# Nanobody design against a Eubacteriales single-stranded DNA-binding protein

The target was a single-stranded DNA-binding protein from Eubacteriales, possibly one domain of it. The binder was a 124-residue nanobody, numbered sequentially along its chain.

Target sequence: MINRLNFEGYIEKIIFRNSQVVKFTVVNQVKGKTKKITATLFNRDDLVMLFNSVDNLLGRLVVVMGEIYEQNYKDKKTNEWINTYCVQVDKIVER

Starting nanobody: QVQLVESGGGLVQPGGSLRLSCAASGFTNSLSIYGWFRQDPGKEREFVAALNSKFGITAYADSVKGRFTISRDNAKNTLYLQMNNPKPEDTAVYYCARLDVLGSIRTSSNYEYWGQGTQVTVSS

Computed backbone of the complex, before any changes:
């Protein structure tokens, strides 16, 4: 089974960070249309160097590589589940 | 033509020190990971230390933390492993390696380029 996504874009901003996880956005623009993904990078021992590099990559053109995963939450107004999708990152290549 | 060449191996007494060097040439990518691995005969290569070439971020195997230091001289394009307070269990062939993406650092099969190795022997 294959679940791999490669997204080329600029690392826009860090939207959440603690000692175990960093979440950040990656944006590109094709023919005036902005595309954006949310990337999640866990501080696993094997990925510690990548985890600690995200701040230094802000604003840089990269290819983010990882797998798509579902991130769901319950809307407090409607009491309904909202399905969202993020990329769990395991590799970054700078362009 | 890309190349990694280790040097500086040899015999060292426990509690002494030894510095390994890895000369890198022909590489054009500036964002890369350099790693040191070591290997006993008949075993798989074991992660020792890694360094992110652009940002200088380092990581170490638990067995060498506080004793070994990875560093790089950018002007000479040379990677170092400073081995302080070596123990007999540090005896191995040491390899330097390179990976041109930021990613997994501990799995030897992910590294794209390897040197030929240098023997370190820690006597008792």
């Amino acid at each position: 089974m294959i679940n791999r996504l490669n997204f080329e874009g600029y690392i826009e901003k860090i939207i959440f960070r603690n000692s175990q996880v960093v979440k950040f956005t990656v944006v590109n623009q094709v023919k005036g249309k902005t595309k954006k993904i949310t990337a999640t990078l866990f501080n696993r021992d094997d990925l510690v160097m990548l985890f600690n590099s995200v701040d230094n990559l802000l604003g840089r053109l990269v290819v983010v590589m990882g797998e798509i995963y579902e991130q769901n939450y319950k809307d407090k107004k409607t009491n309904e589940w909202i399905n969202t999708y993020c990329v769990q990152v395991d590799k970054i290549v700078e362009r | 033509q890309v190349q990694l060449v280790e040097s500086g191996g040899g015999l060292v007494q426990p509690g002494g020190s030894l510095r390994l060097s890895c000369a890198a040439s022909g590489f054009t990518n500036s964002l890369s990971i350099y790693g040191w691995f070591r290997q006993d005969p008949g075993k798989e290569r074991e992660f020792v230390a890694a360094l992110n070439s652009k940002f200088g971020i380092t990581a170490y195997a638990d067995s060498v933390k506080g004793r070994f230091t990875i560093s790089r001289d950018n002007a000479k394009n040379t990677l170092y492993l400073q081995m302080n307070n070596p123990k007999p269990e540090d005896t191995a062939v040491y390899y330097c390696a390179r990976l041109d993406v930021l990613g997994s650092i501990r799995t030897s099969s992910n590294y794209e380029y390897w040197g030929q190795g240098t023997q370190v022997t820690v006597s008792s």

The site on the target comprised an acidic loop (D45, D46, L47), a helical stretch (V48, M49, L50, N52, S53, N56, L57) and strand residues (R60 and D90 to E94). All structures and binding outcomes here were computed, not measured. Each mutant was built on and compared with the parent sequence, meaning the best design up to that point.

1. As a variant of the parent sequence, I57W+I105V+R106Y was predicted to bind far more weakly. In the parent, I57 of CDR2 lay against target M49, N52 and S53. In CDR3, I105 touched target M49 and hydrogen-bonded to D46, while R106 formed a salt bridge with target D45. The mutant could not be placed reliably. Tyrosine cannot supply arginine's charge, but no single replacement could be blamed.

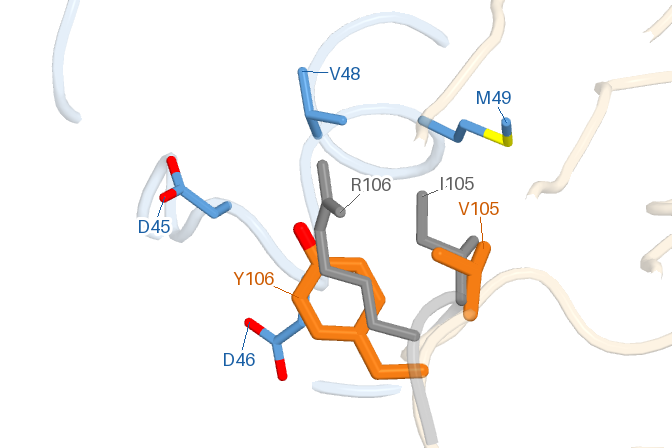
I105V and R106Y near target D45, D46, V48 and M49, with old side chains in gray, new ones in orange and target residues in blue. The close-ups each come from a single predicted structure, whose polar contacts are dashed; the description keeps to bonds found in a majority of the models.

2. On a first calculation, I57S+L102V+S104N seemed to hurt binding severely. Parent L102 in CDR3 rested on target L50 and paired backbones with I92, and binder S104 hydrogen-bonded to target D46. No dependable complex emerged. Shrinking the hydrophobic side chains at 57 and 102 may have cost packing, though the effects were not separated.

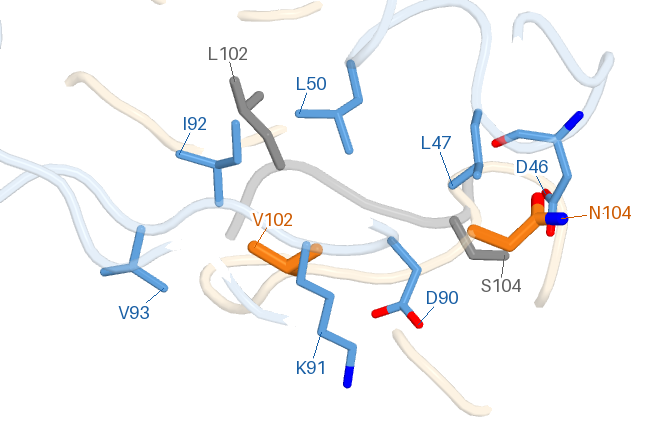
L102V and S104N, laid onto the parent's pose, near target D46, L50, K91 and I92.

3. The F55K+L102V+I105H mutant looked like a worse binder than the parent in the model. F55 in CDR2 had covered target S53, N56 and L57, whereas the lysine formed a salt bridge with target D55. Binder V102 kept the backbone bond to target I92 but touched K91 instead of L50, and H105 stayed on target D46 and M49. The new charge pair apparently did not make up for the lost packing.

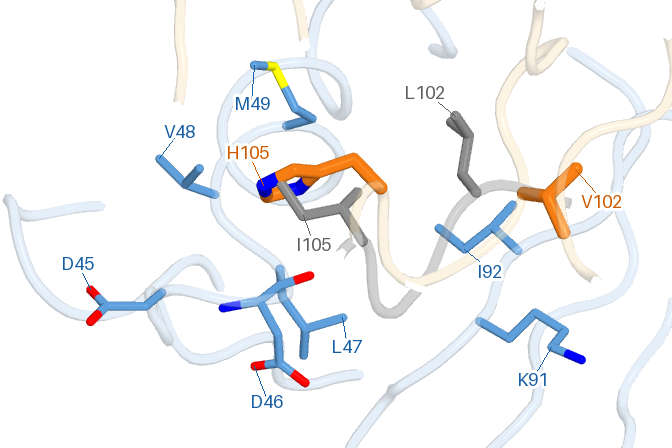
I105H and L102V near target D46, M49, K91 and I92.

4. Relative to the parent, A50N+F55M+A59G was a far weaker predicted binder. All these replacements lay in CDR2, where A50 had grazed target M49, A59 had grazed V48 and M49, and F55 had sat on the helix. With no trustworthy pose, the added polarity, lost ring and extra backbone freedom all remained possible causes.

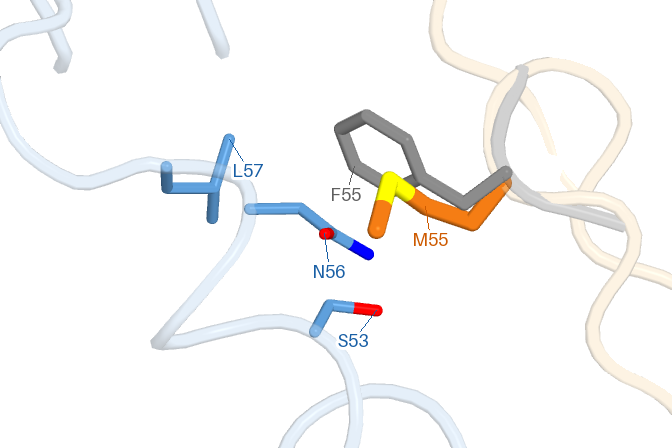
F55M, laid onto the parent's pose, near target S53, N56 and L57.

5. Modelling suggested that I57L helped binding. The leucine met the same target residues as the isoleucine: M49, N52 and S53. Elsewhere, binder S30 gained a hydrogen bond to target R60, R106 gained one to the backbone of target D45, and K54 no longer lay close to the like charge of target R60. Moving the side chain's branch point may have let the nanobody settle better. This mutant became the parent.

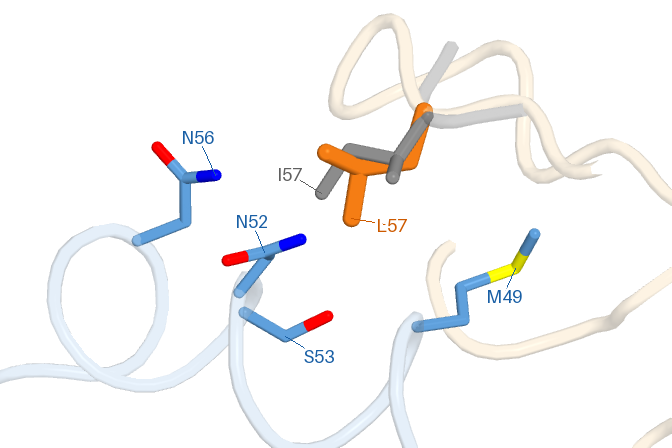
I57L near target M49, N52, S53 and N56.

6. The L51P mutant looked far worse than the parent in predicted binding. L51 of CDR2 had only brushed target M49, and the mutant found no reliable placement. Proline removes a backbone hydrogen-bond donor and restricts the chain, so distortion of CDR2 was a likelier cause than the loss of that marginal contact.

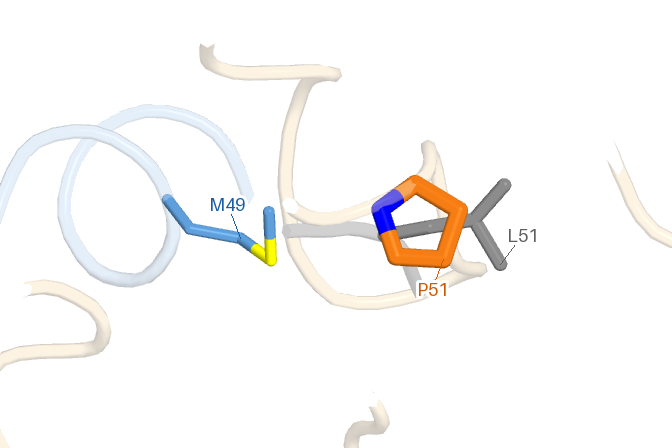
L51P, laid onto the parent's pose, near target M49.

7. Compared with the parent, S32T+Y111W+E112D was a stronger predicted binder. Position 32 in CDR1 and positions 111 and 112 in CDR3 made no lasting target contact before or after. Binder L102 now reached target L57, and the salt bridge from R106 to target D45, also seen in the starting design, reappeared, while I105 lost packing on target D46. An indirect effect on loop shape was plausible but could not be assigned to any one replacement. The whole set was carried forward.

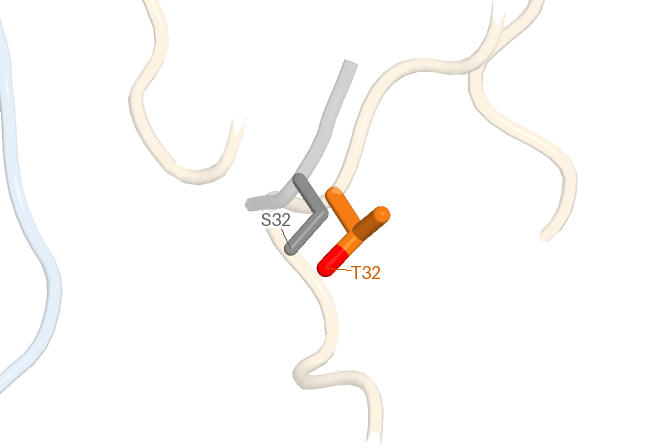
S32T, with no target residue close enough to be drawn.

8. In the calculation, S108P seemed neutral for binding. Neither serine nor proline engaged the target from this CDR3 position, so this part of the loop apparently tolerated a stiffer backbone. The parent was retained.

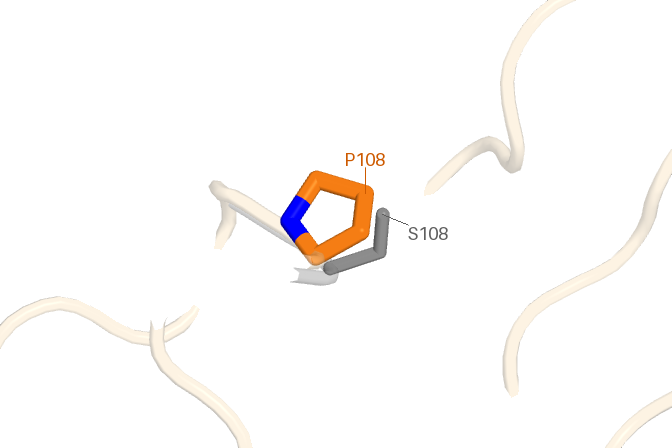
S108P, with no target residue close enough to be drawn.

9. The T58V mutant looked neither better nor worse than the parent in predicted binding. Both side chains only skimmed target M49 from CDR2. Valine has much the same shape as threonine, and the hydroxyl seemed dispensable. The replacement was not kept.

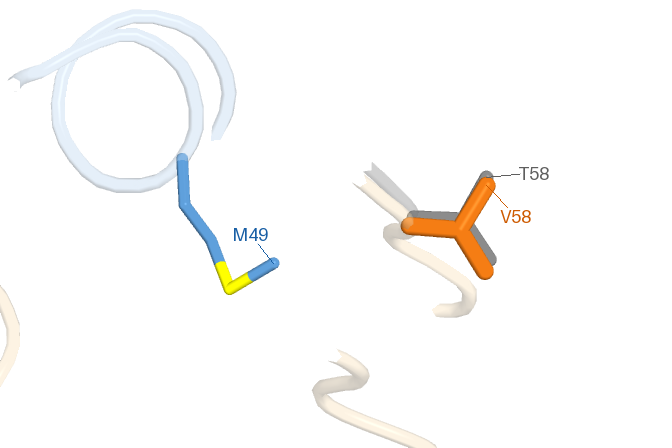
T58V near target M49.

10. As a variant of the parent, L57V was predicted to bind about equally well. The shorter side chain held on to target M49 and N52 but no longer reached S53. Binder A50 and A59 closed in on target M49, perhaps offsetting that loss. Leucine stayed in the parent.

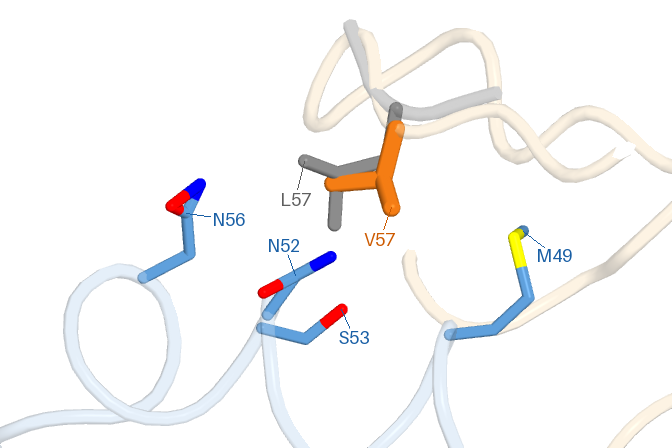
L57V near target M49, N52, S53 and N56.

11. F55Y seemed to hurt computed binding. The parent's phenylalanine lay across target S53, N56, L57 and R60. Tyrosine kept N56 and L57 and hydrogen-bonded to R60, but left S53, and binder L102 lost touch with target L57. Accommodating the hydroxyl probably disturbed the packing by more than the hydrogen bond repaid.

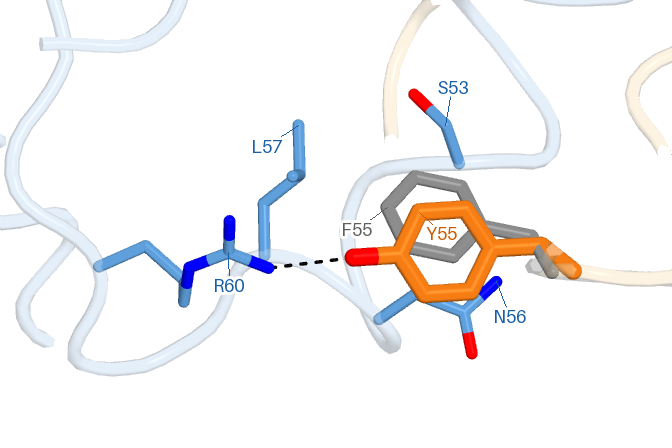
F55Y near target S53, N56, L57 and R60.

12. The N29Y mutant looked on a par with the parent as a predicted binder. N29 in CDR1 had faint contact with target E94, and tyrosine had none that persisted. Binder S30 lost its hydrogen bonds to target R60 and E94, and K54 again approached target R60. These shifts at the edge of the site appeared to cost little, and the parent was unchanged.

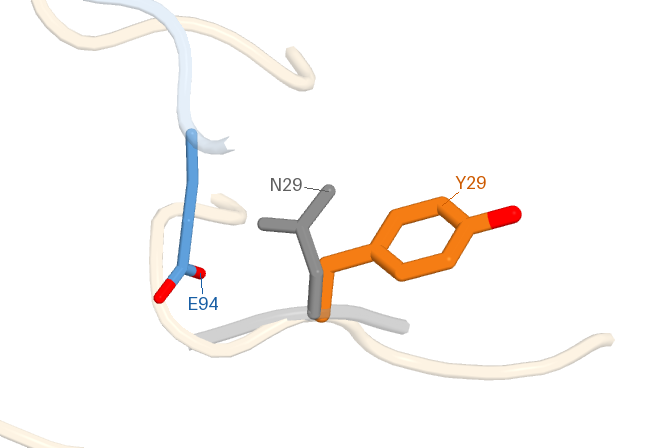
N29Y near target E94.

13. Against the parent, F55D was a weaker predicted binder. Aspartate kept none of the phenylalanine's contacts and formed no salt bridge with target R60. Binder L57 also came off target S53, while L31 moved from target V93 to target L57. A short, charged side chain seemed ill suited to covering this face of the helix.

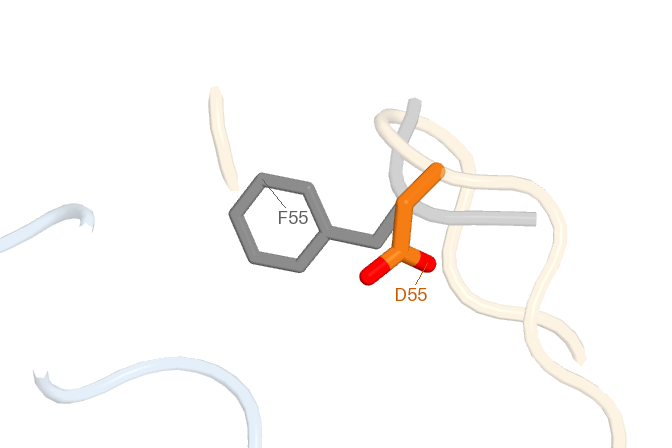
F55D, with the parent binder laid onto the new pose and no target residue close enough to be drawn.

14. The prediction for F55H pointed to a large loss of binding. Histidine touched and hydrogen-bonded to target N56 but gave up S53, L57 and R60. Binder L57 lost target S53, and binder L102 lost target L57. A smaller, polar ring apparently could not stand in for phenylalanine, although the contacts did not explain why it fared worse than aspartate.

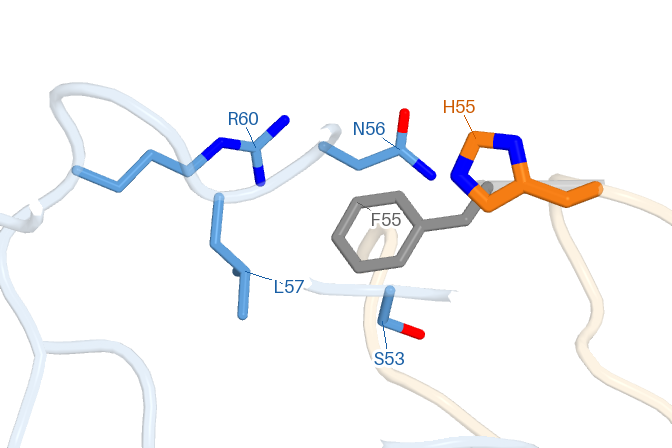
F55H near target S53, N56, L57 and R60.

15. The N29H mutant looked no better or worse than the parent in modelled binding. Histidine dropped the faint contact with target E94, and nothing else changed. As with tyrosine, the position seemed to matter little, and asparagine was retained.

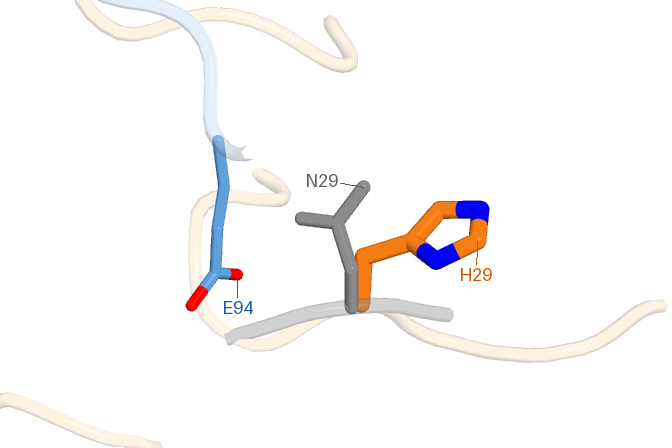
N29H near target E94.

16. As a variant of the parent, L102Y was predicted to be a far weaker binder. Tyrosine kept the contact with target L50 and the backbone bond to I92, added packing on I92 and S53, and hydrogen-bonded to S53. However, it lost target L57, and binder F55 came off target S53. The larger ring may have crowded the space between helix and strand, so the added contacts did not mean a better fit.

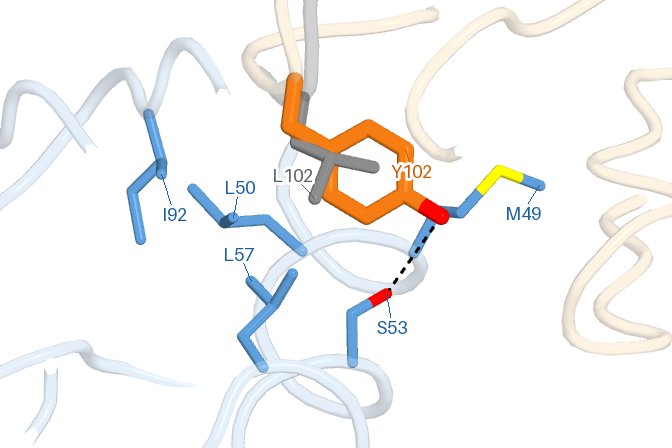
L102Y near target M49, L50, S53, L57 and I92.

17. V101A seemed to help binding in the model. Valine in CDR3 had touched target K91 and V93, and alanine touched only K91. Binder N29 gained packing on target E94, while binder L57 lost target M49. The contacts offered no clear explanation, though a smaller side chain may have let the loop sit more easily against the strand. This mutant became the parent.

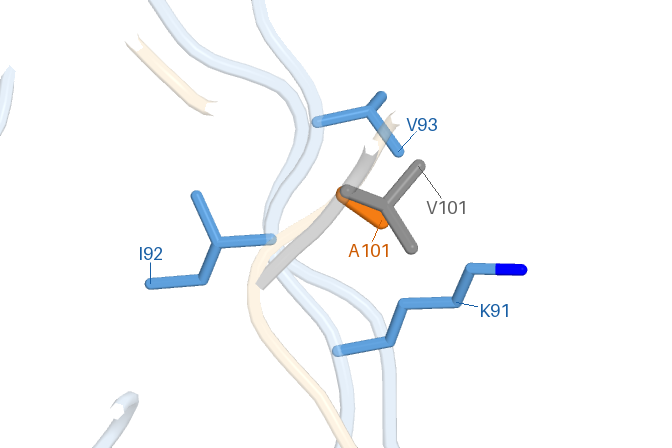
V101A near target K91, I92 and V93.

18. The I33F mutant looked like a much worse predicted binder than the parent. I33 in CDR1 had rested on target M49, and with phenylalanine no credible pose was found. The ring was probably too bulky beside M49 or among the nanobody's own loops.

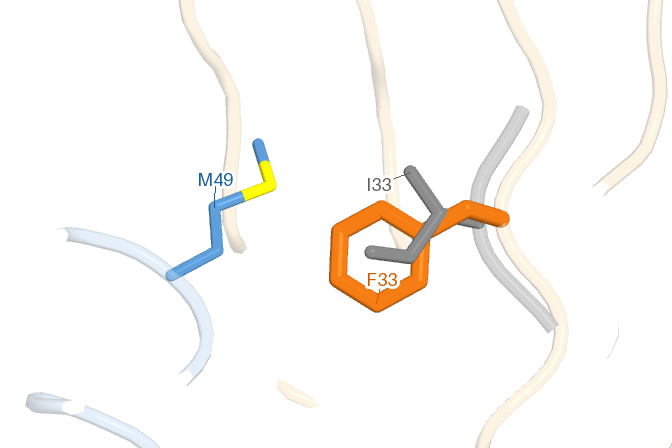
I33F near target M49.

The best design overall was that of mutant 17, which carried S32T+I57L+V101A+Y111W+E112D. It was predicted to bind far better than the starting nanobody, and its interface was modelled with confidence.

Final nanobody: QVQLVESGGGLVQPGGSLRLSCAASGFTNSLTIYGWFRQDPGKEREFVAALNSKFGLTAYADSVKGRFTISRDNAKNTLYLQMNNPKPEDTAVYYCARLDALGSIRTSSNWDYWGQGTQVTVSS

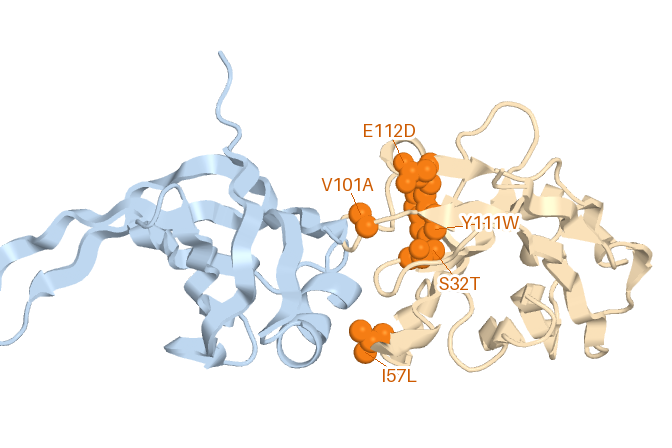
The whole final complex, with the target in pale blue, the binder in pale orange and side chains that differ from the start as orange spheres.

On the target's helix, the predictions favored closely fitted hydrophobic side chains: phenylalanine at binder 55 over target S53, N56, L57 and R60, leucine at 102 against target L50 and L57, leucine or valine at 57 beside target N52, and isoleucine at 33 on target M49. Along the strand, they favored a small alanine at binder 101, next to the backbone pairing of L102 with target I92, while S30 and L31 held the end around target E94. At the acidic loop, the best design kept S104 and I105 hydrogen-bonded to target D46 and the positive R106 paired with D45, although these were never replaced singly.

The predictions argued against polar or charged side chains at binder 55, even tyrosine, against aromatic bulk at 33 and 102, and against proline at 51. Binder positions 29, 58 and 108 tolerated the replacements tried. Overall, modelled binding benefited from modest changes in shape, and new hydrogen bonds did not compensate for disturbed hydrophobic packing.